# Designing a minibinder against a Roseateles antitoxin

The target is an antitoxin protein with an Xre/MbcA/ParS-like toxin-binding domain, from an unclassified Roseateles; the sequence may cover just one domain.

Target: MLARMRAKAFRMVMDGTSWLSATELFAELPDKPLNADTMLAGWLEQGRIFALEKNGVPIYPRYAFDAMLEPVPIVREVLEVLRGRAPFQIAAWFESATTYLDGKRPREVLVEEGAAVVIAAQRMVEGPVHG

The site includes the target's first helix around Met5 and Met12, a surface around Trp93 and Met124, and the loop containing Ala97. A 70-residue minibinder meets it mainly through its second and third helices.

Starting binder: MKERIKEFFRRRLRRLRERADEEDRKFIYEFEEDLFELIEEIEDTEEAYFWAMVLFNLFFGDYLELFEEQ

Predicted structure:
Amino acid sequence: MLARMRAKAFRMVMDGTSWLSATELFAELPDKPLNADTMLAGWLEQGRIFALEKNGVPIYPRYAFDAMLEPVPIVREVLEVLRGRAPFQIAAWFESATTYLDGKRPREVLVEEGAAVVIAAQRMVEGPVHG
Amino acid sequence: MKERIKEFFRRRLRRLRERADEEDRKFIYEFEEDLFELIEEIEDTEEAYFWAMVLFNLFFGDYLELFEEQ
Repeated sequence: MLARMRAKAFRMVMDGTSWLSATELFAELPDKPLNADTMLAGWLEQGRIFALEKNGVPIYPRYAFDAMLEPVPIVREVLEVLRGRAPFQIAAWFESATTYLDGKRPREVLVEEGAAVVIAAQRMVEGPVHG
Repeated sequence: MKERIKEFFRRRLRRLRERADEEDRKFIYEFEEDLFELIEEIEDTEEAYFWAMVLFNLFFGDYLELFEEQ
């Protein structure tokens, strides 16, 4: 029962956006960084991005990076609000539609409505308004 | 209290079942059982709510117009 719900949620998250290895993420840059894995590990340590793990290898969501493949600044603020959550919980939150964003997914409006995304994360952490 | 969290989701899932055909009602009942098991399994109440709400929104995001603001 619960394992089936988790597996379905995982498939929904993985199918919702591009999840890329370090090599895949930088494949289209004219000047690929020589130390891509080290750079990404630094951004992970700084809390500027997050990753899932697939077969022992980190994979990264495309939406966390801008067109120049640098971390989207607002993601850090979101990750600070969600600190302590497992990476898959964070990924699932970014994929889930919410009324706080007019039925949009946080990943869909990160750049255009970054402040609203941070507020949506704060509201989720606060819990239900009525008892 | 985990009972308040479960009641919160029970009301929302009931609204979904009211609009659903028989096959979808079966799925929503099964989801409710799994969600309540998850809520009981996670000791921290705030974490239980967070995860339950994320899963609810993930699975039923297409129906959010049926619900009031949180």

All structures and effects on binding here come from computer prediction, not from laboratory tests. Each variant is compared with the template, the best design so far, which is initially the starting binder. Residues belong to the binder unless marked as the target's.

## The Trp93 surface and the target's first helix

Q: Phe50 lies against target Leu82, Arg85, Trp93 and Met124, Glu41 pairs with target Arg6, and Leu64 rests on target residues 97–99. What happens with tyrosine in place of Phe50 and Leu64, isoleucine in place of Glu41, and proline in place of Phe8?

A: The combination is predicted to be damaging. Tyr50 loses target Leu82 and Trp93, and the salt bridge disappears, although Tyr64 hydrogen-bonds to target Asp102's backbone. Proline may also disturb the binder's first helix.

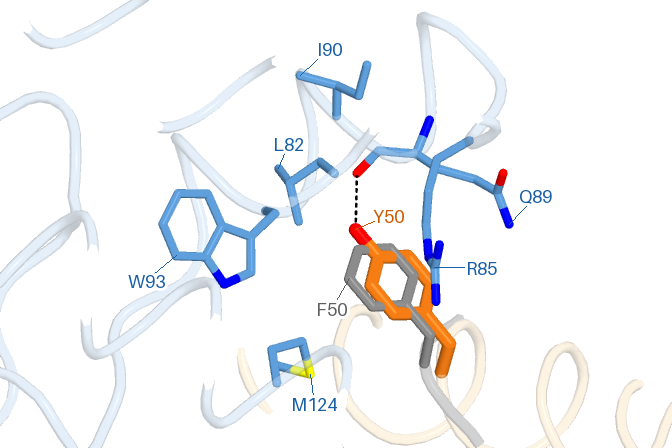
Tyrosine in place of Phe50 near target Leu82, Arg85 and Trp93, with the old side chain gray, the new one orange and target residues blue. Only one of the repeated predictions is pictured each time, with dashes for its possible hydrogen bonds; a bond that most other predictions lack is treated as absent in the text.

Q: Tyr49 covers target Gly127 and Pro128, and Leu55 touches target Met5. What about leucine in place of Tyr49, glutamine in place of Phe50, and isoleucine in place of Glu41 and Leu55?

A: The prediction is severely damaging. Gln50 hydrogen-bonds to target Arg85 and the backbone of target Met124 and Val125, but leaves target Leu82 and Trp93, while Leu49 only grazes target Gly127. Polar bonds may compensate poorly for lost aromatic packing.

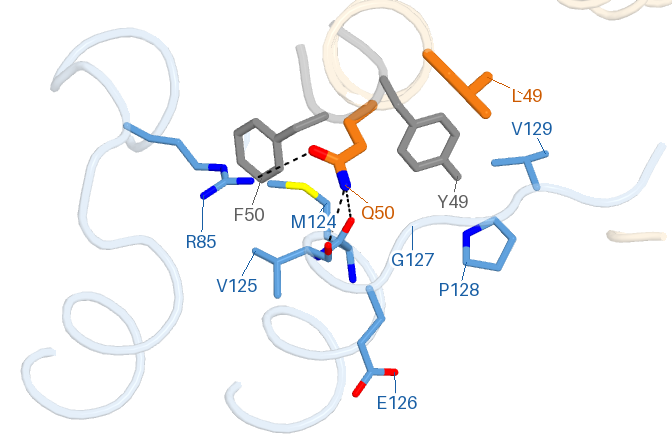
Glutamine in place of Phe50 and leucine in place of Tyr49, near target Arg85, Met124 and Pro128.

Q: Asp34 touches target Met1, Leu2 and Met5, and Glu37 touches target Leu2. How does a variant fare with leucine in place of Asp34 and Phe8, aspartate in place of Glu37, and lysine in place of Gln70?

A: It is predicted to be very damaging. Leu34 loses target Met1, and both Asp37 and Leu38 miss target Leu2, suggesting a looser hold on that helix's tip.

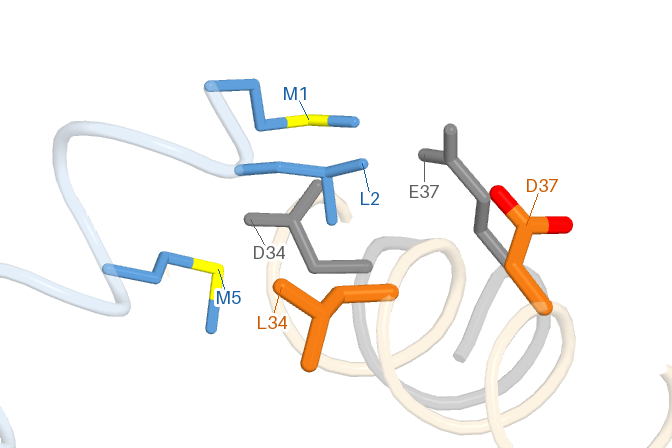
Leucine in place of Asp34 and aspartate in place of Glu37, near target Met1, Leu2 and Met5.

## The Ala97 loop and the Met12 patch

Q: Asn57 rests on target Ala97. What follows from glycine in place of Asn57 and, away from the target, asparagine in place of Phe8, alanine in place of Arg12, and glutamine in place of Glu69?

A: These mutations are predicted to be damaging. Gly57 makes a backbone hydrogen bond with target Ala97, but packing thins elsewhere. Glycine's flexibility may loosen the third helix.

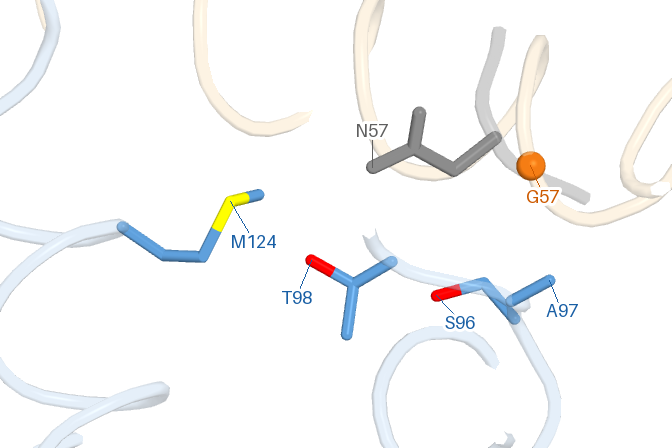
Glycine in place of Asn57, near target Ser96 and Ala97.

Q: Leu58 sits among target Ala9, Met12, Glu95 and Ser96, and Glu47 brushes target Gln89. What about isoleucine in place of Leu58, methionine in place of Glu47, tyrosine in place of Phe50, and lysine in place of Arg11?

A: The predicted effect is severely damaging, and no reliable complex emerges. Altering two closely packed residues, 50 and 58, may be responsible.

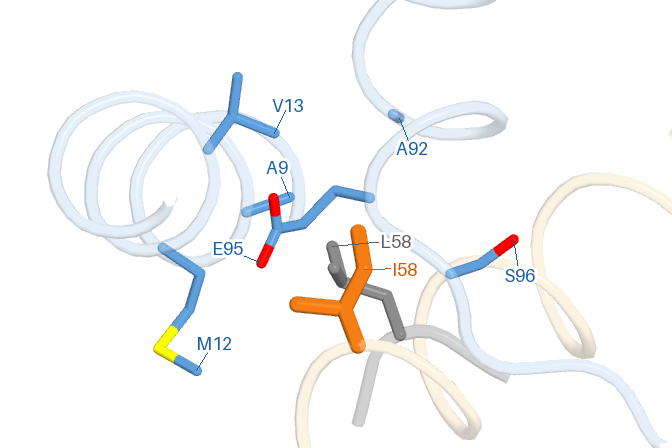
Isoleucine in place of Leu58, with target Ala9, Met12 and Glu95.

Q: Glu30 forms a salt bridge with target Arg4. What comes of serine in place of Glu30, glutamate in place of Asp34, and tyrosine in place of Leu58 and Leu64?

A: This set is predicted to be highly damaging, leaving the binder's placement uncertain. Tyrosine may be too bulky at 58, and serine cannot form the salt bridge.

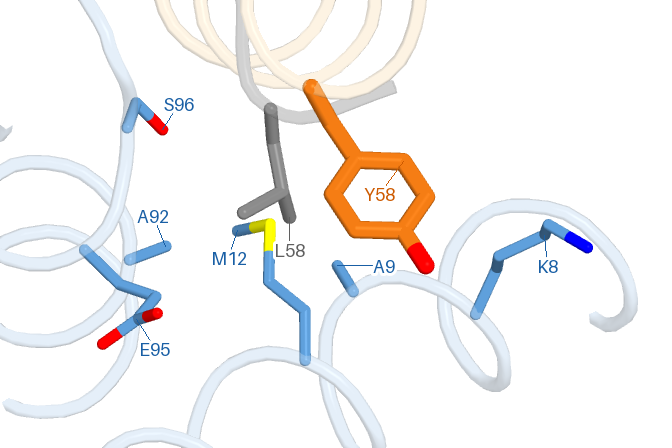
Tyrosine in place of Leu58, with target Ala9, Met12 and Ser96.

Q: Phe27 grazes target Lys8, and Leu35 grazes target Met5. What happens with tryptophan in place of Phe27, tyrosine in place of Leu35 and Phe50, and valine in place of Glu69?

A: The result is predicted to be very damaging. Tyr50 hydrogen-bonds to target Gln89's backbone but again loses target Leu82 and Trp93. Its hydroxyl may draw the ring out of that greasy patch.

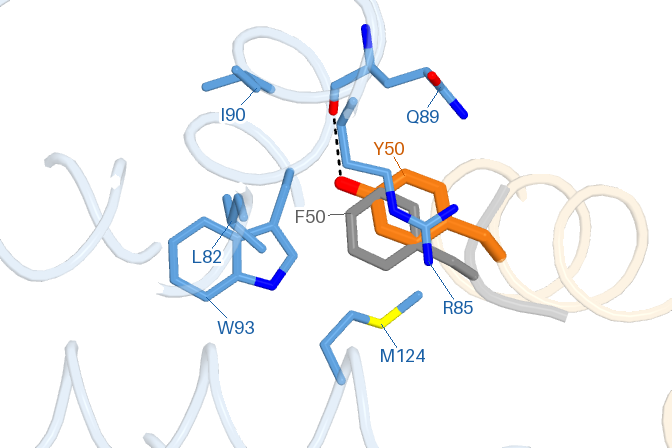
Tyrosine in place of Phe50, near target Leu82, Gln89 and Trp93.

Q: Met53 touches target Met124. How about leucine in place of Met53, lysine in place of Glu41, phenylalanine in place of Leu55, and glutamate in place of Leu58?

A: Predicted to be severely damaging, this variant has no dependable binding mode. Glu58 could repel target Glu95, as could Lys41 target Arg6.

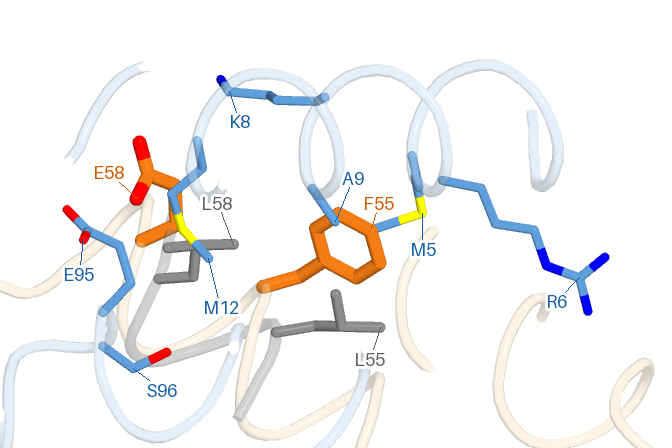
Glutamate in place of Leu58 and phenylalanine in place of Leu55, with target Met5, Met12 and Glu95.

Q: Phe31 lies against target Met5. What follows from proline in place of Phe31, alanine in place of Asp34, valine in place of Leu35, and arginine in place of Leu58?

A: The prediction is highly damaging, with no trustworthy arrangement. Proline may kink the second helix, and arginine brings charge to a partly nonpolar patch.

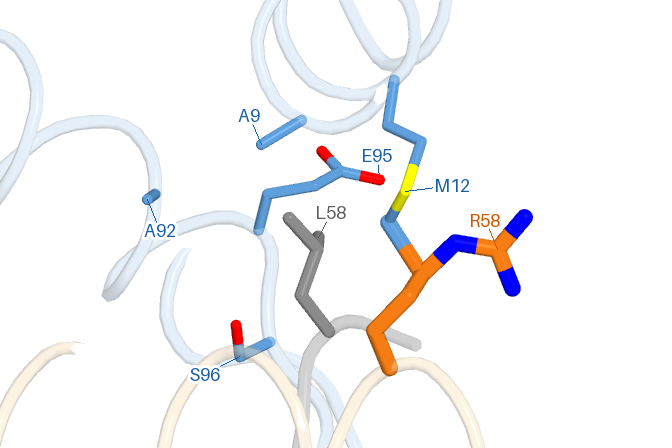
Arginine in place of Leu58, with target Ala9, Met12 and Glu95.

## Along the binder's third helix

Q: Gly61 sits just beside target Ala97. What about phenylalanine in place of Gly61, methionine in place of Tyr49, aspartate in place of Phe50, and isoleucine in place of Asn57?

A: Together they are predicted to be very damaging, and the binder finds no clear position. Aspartate probably cannot replace a ring packed against target Trp93.

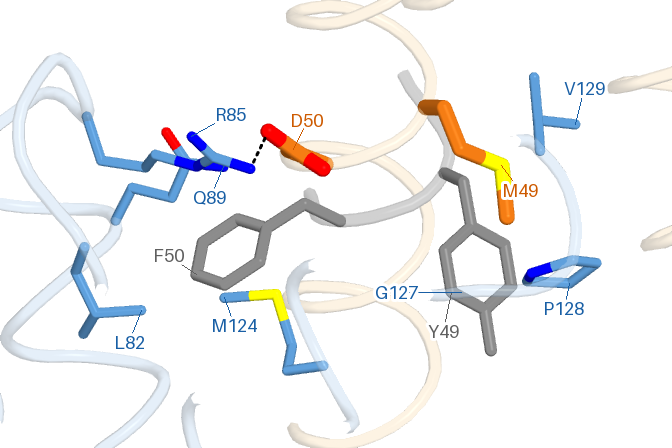
Aspartate in place of Phe50 and methionine in place of Tyr49, with target Leu82, Met124 and Pro128.

Q: Leu35 and Glu37 border the target's first helix. What comes of phenylalanine in place of Leu35, tryptophan in place of Glu37, and isoleucine in place of Glu47 and Leu58?

A: The predicted outcome is severely damaging, without a credible complex. Isoleucine branches nearer the backbone than leucine and may fit less well at 58, though the new rings could also contribute.

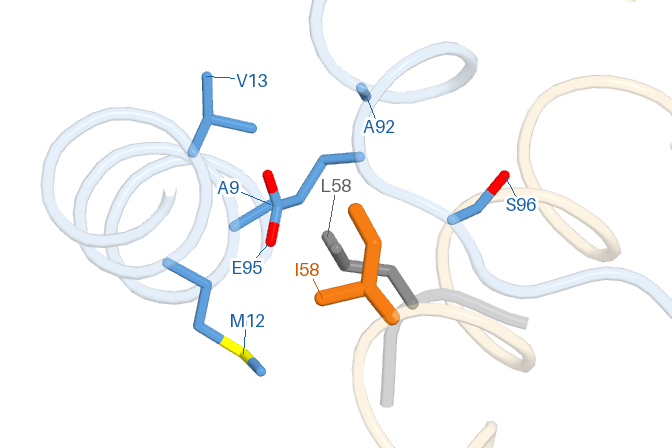
Isoleucine in place of Leu58, with target Ala9, Met12 and Ser96.

Q: Val54 meets target Ala92 and Trp93. What happens with threonine in place of Val54 and, at positions without steady contact, glutamate in place of Arg4, histidine in place of Phe8, and lysine in place of Glu46?

A: This variant is predicted to be advantageous and becomes the template, carrying all four mutations forward. Thr54, shaped like valine, keeps both partners. Lys46 lightly touches target Val125 and Glu126, perhaps a favorable charge match, but the contacts do not clearly explain the gain.

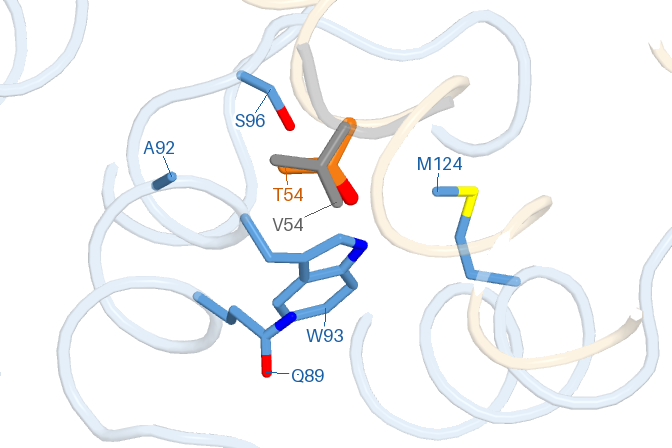
Threonine in place of Val54, near target Ala92 and Trp93.

Q: Leu38 rests on target Leu2. How about phenylalanine in place of Leu38 and Lys46, valine in place of Glu4, and aspartate in place of Leu58?

A: These are predicted to be highly damaging, and placement is unreliable. Asp58 would put an acid beside target Met12 and Glu95, probably a poor match for both.

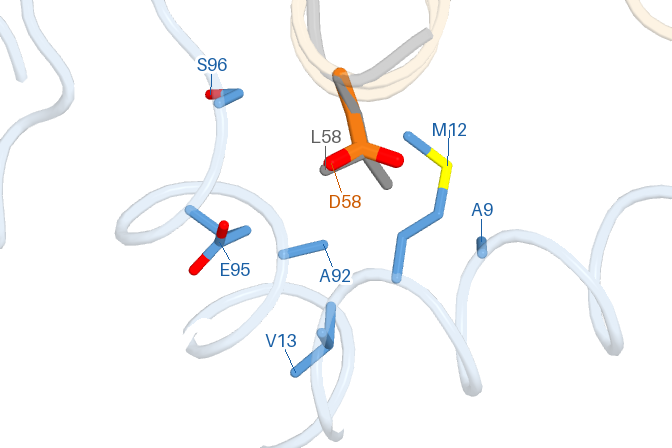
Aspartate in place of Leu58, laid onto the template's pose, with target Met12 and Glu95.

## Around target Met5 and Met124

Q: Asp34 now touches target Leu2 and Met5, and Phe50 also reaches target Val125. What follows from glutamate in place of Asp34, isoleucine in place of Tyr49, aspartate in place of Phe50, and alanine in place of Leu55?

A: The prediction is very damaging, and the binder shifts. Glu34 hydrogen-bonds to target Met5's backbone, but Ile49 and Ala55 lose contact and Asp50 merely brushes target Gln89. Lost nonpolar packing is the likely cause.

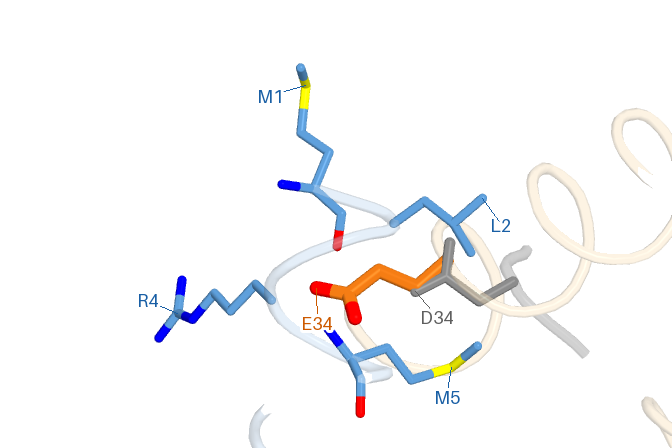
Glutamate in place of Asp34, near target Leu2 and Met5.

Q: Glu41 now only skims target Leu2 and Arg6. What about threonine in place of Glu41, isoleucine in place of Leu38, tryptophan in place of Phe50, and leucine in place of Phe67?

A: The combination is predicted to be severely damaging. Trp50 keeps target Trp93 but loses target Leu82 and Val125, suggesting that the larger ring seats less well. Ile38 trades target Leu2 for target Met5.

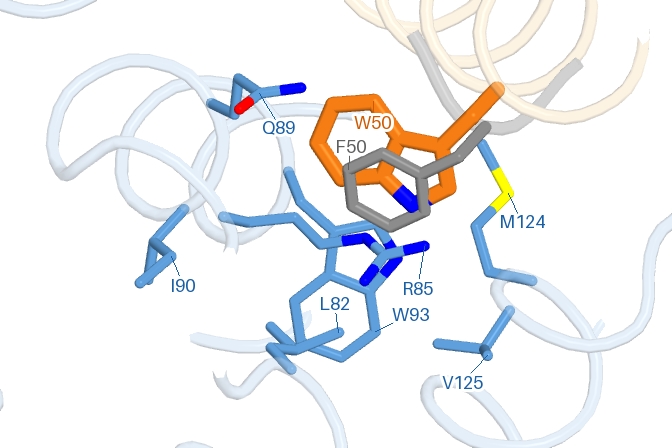
Tryptophan in place of Phe50, near target Leu82, Trp93 and Val125.

Q: Phe31 and Asp34 both contact target Met5. What comes of aspartate in place of Phe31, glycine in place of Asp34, isoleucine in place of Leu58, and tryptophan in place of Leu64?

A: It is predicted to be highly damaging, despite salt bridges from Asp31 to target Arg4 and Lys8. Ile58 stays in its patch but loses target Ala9, and Trp64 moves to target Asp102 and Gly103. The new charge pairs apparently cannot offset the disturbed packing.

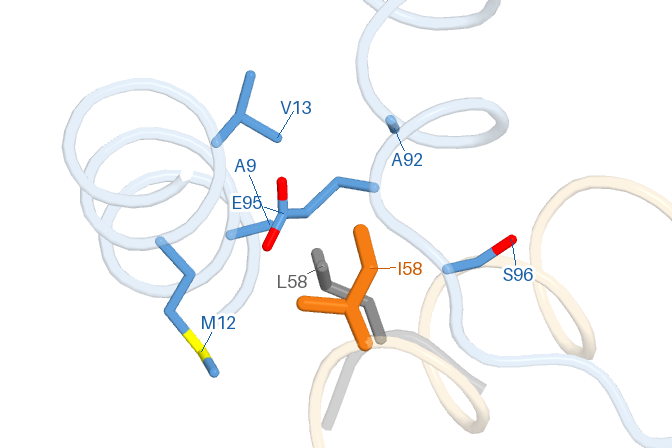
Isoleucine in place of Leu58, near target Ala9, Met12 and Ala92.

Q: Tyr49 and Phe50 cover the target's far end, near Met124 and Pro128. What happens with serine in place of Tyr49, tryptophan in place of Phe50, tyrosine in place of Phe31, and asparagine in place of Glu37?

A: The predicted effect is very damaging, with no convincing complex. Removing one ring and enlarging its neighbor may spoil that fit.

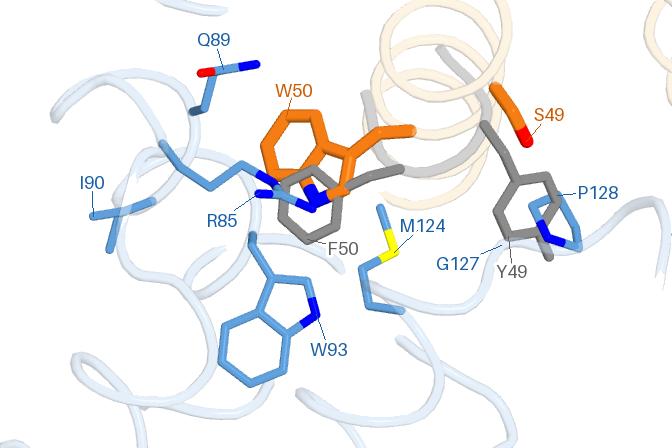
Tryptophan in place of Phe50 and serine in place of Tyr49, with target Trp93, Met124 and Pro128.

Q: Trp51 lies on target Phe88, Gln89 and Ala92, and Met53 on target Met124. How about glutamine in place of Trp51, arginine in place of Met53, isoleucine in place of Leu35, and glycine in place of Met1?

A: The four are predicted to be advantageous and are all kept. Arg53 retains target Met124 and hydrogen-bonds to target Thr99, Ile35 settles onto target Met5, and Glu47 gains a salt bridge with target Arg85. Gln51 touches only target Gln89, so the large ring seems dispensable here. No single mutation can be credited.

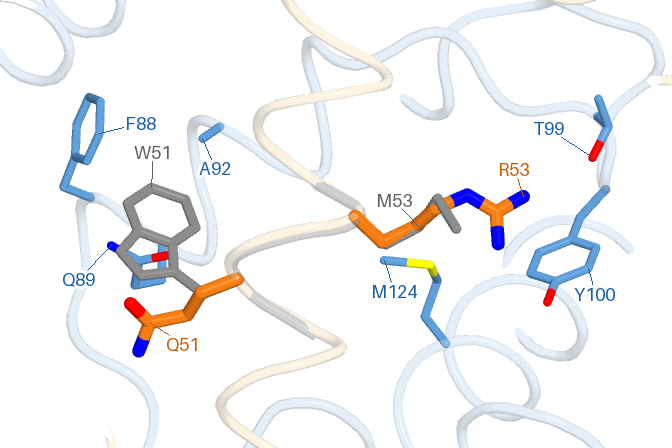
Glutamine in place of Trp51 and arginine in place of Met53, near target Gln89, Thr99 and Met124.

## The whole interface

That last variant is the best overall. It is predicted to bind far better than the starting design, with a confidently modelled interface.

Final binder: GKEEIKEHFRRRLRRLRERADEEDRKFIYEFEEDIFELIEEIEDTKEAYFQARTLFNLFFGDYLELFEEQ

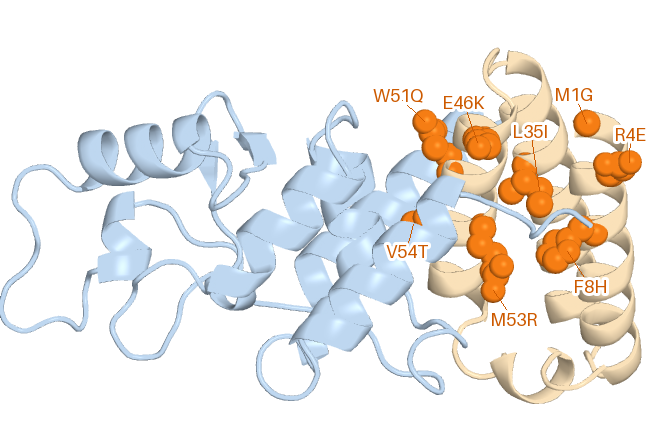
The final complex, with the target pale blue, the binder pale orange, and side chains that differ from the start as orange spheres.

The predictions favor two nonpolar anchors: Phe50 against target Leu82, Trp93 and Met124, and Leu58 against target Ala9 and Met12. Every variant replacing either fared worse, even with similar side chains, although other mutations always came along. Phe31, Ile35, Leu55 and Phe59 surround target Met5, while Tyr49 covers target Pro128 and Leu64 covers the Ala97 loop.

Around that core, the predictions favor a small branched residue at 54, a long side chain with a polar tip at 53, and acids at 30 and 47 facing target Arg4 and Arg85. They argue against charge or extra bulk at the anchors, proline or glycine within the contacting helices, and giving up close packing for new polar bonds.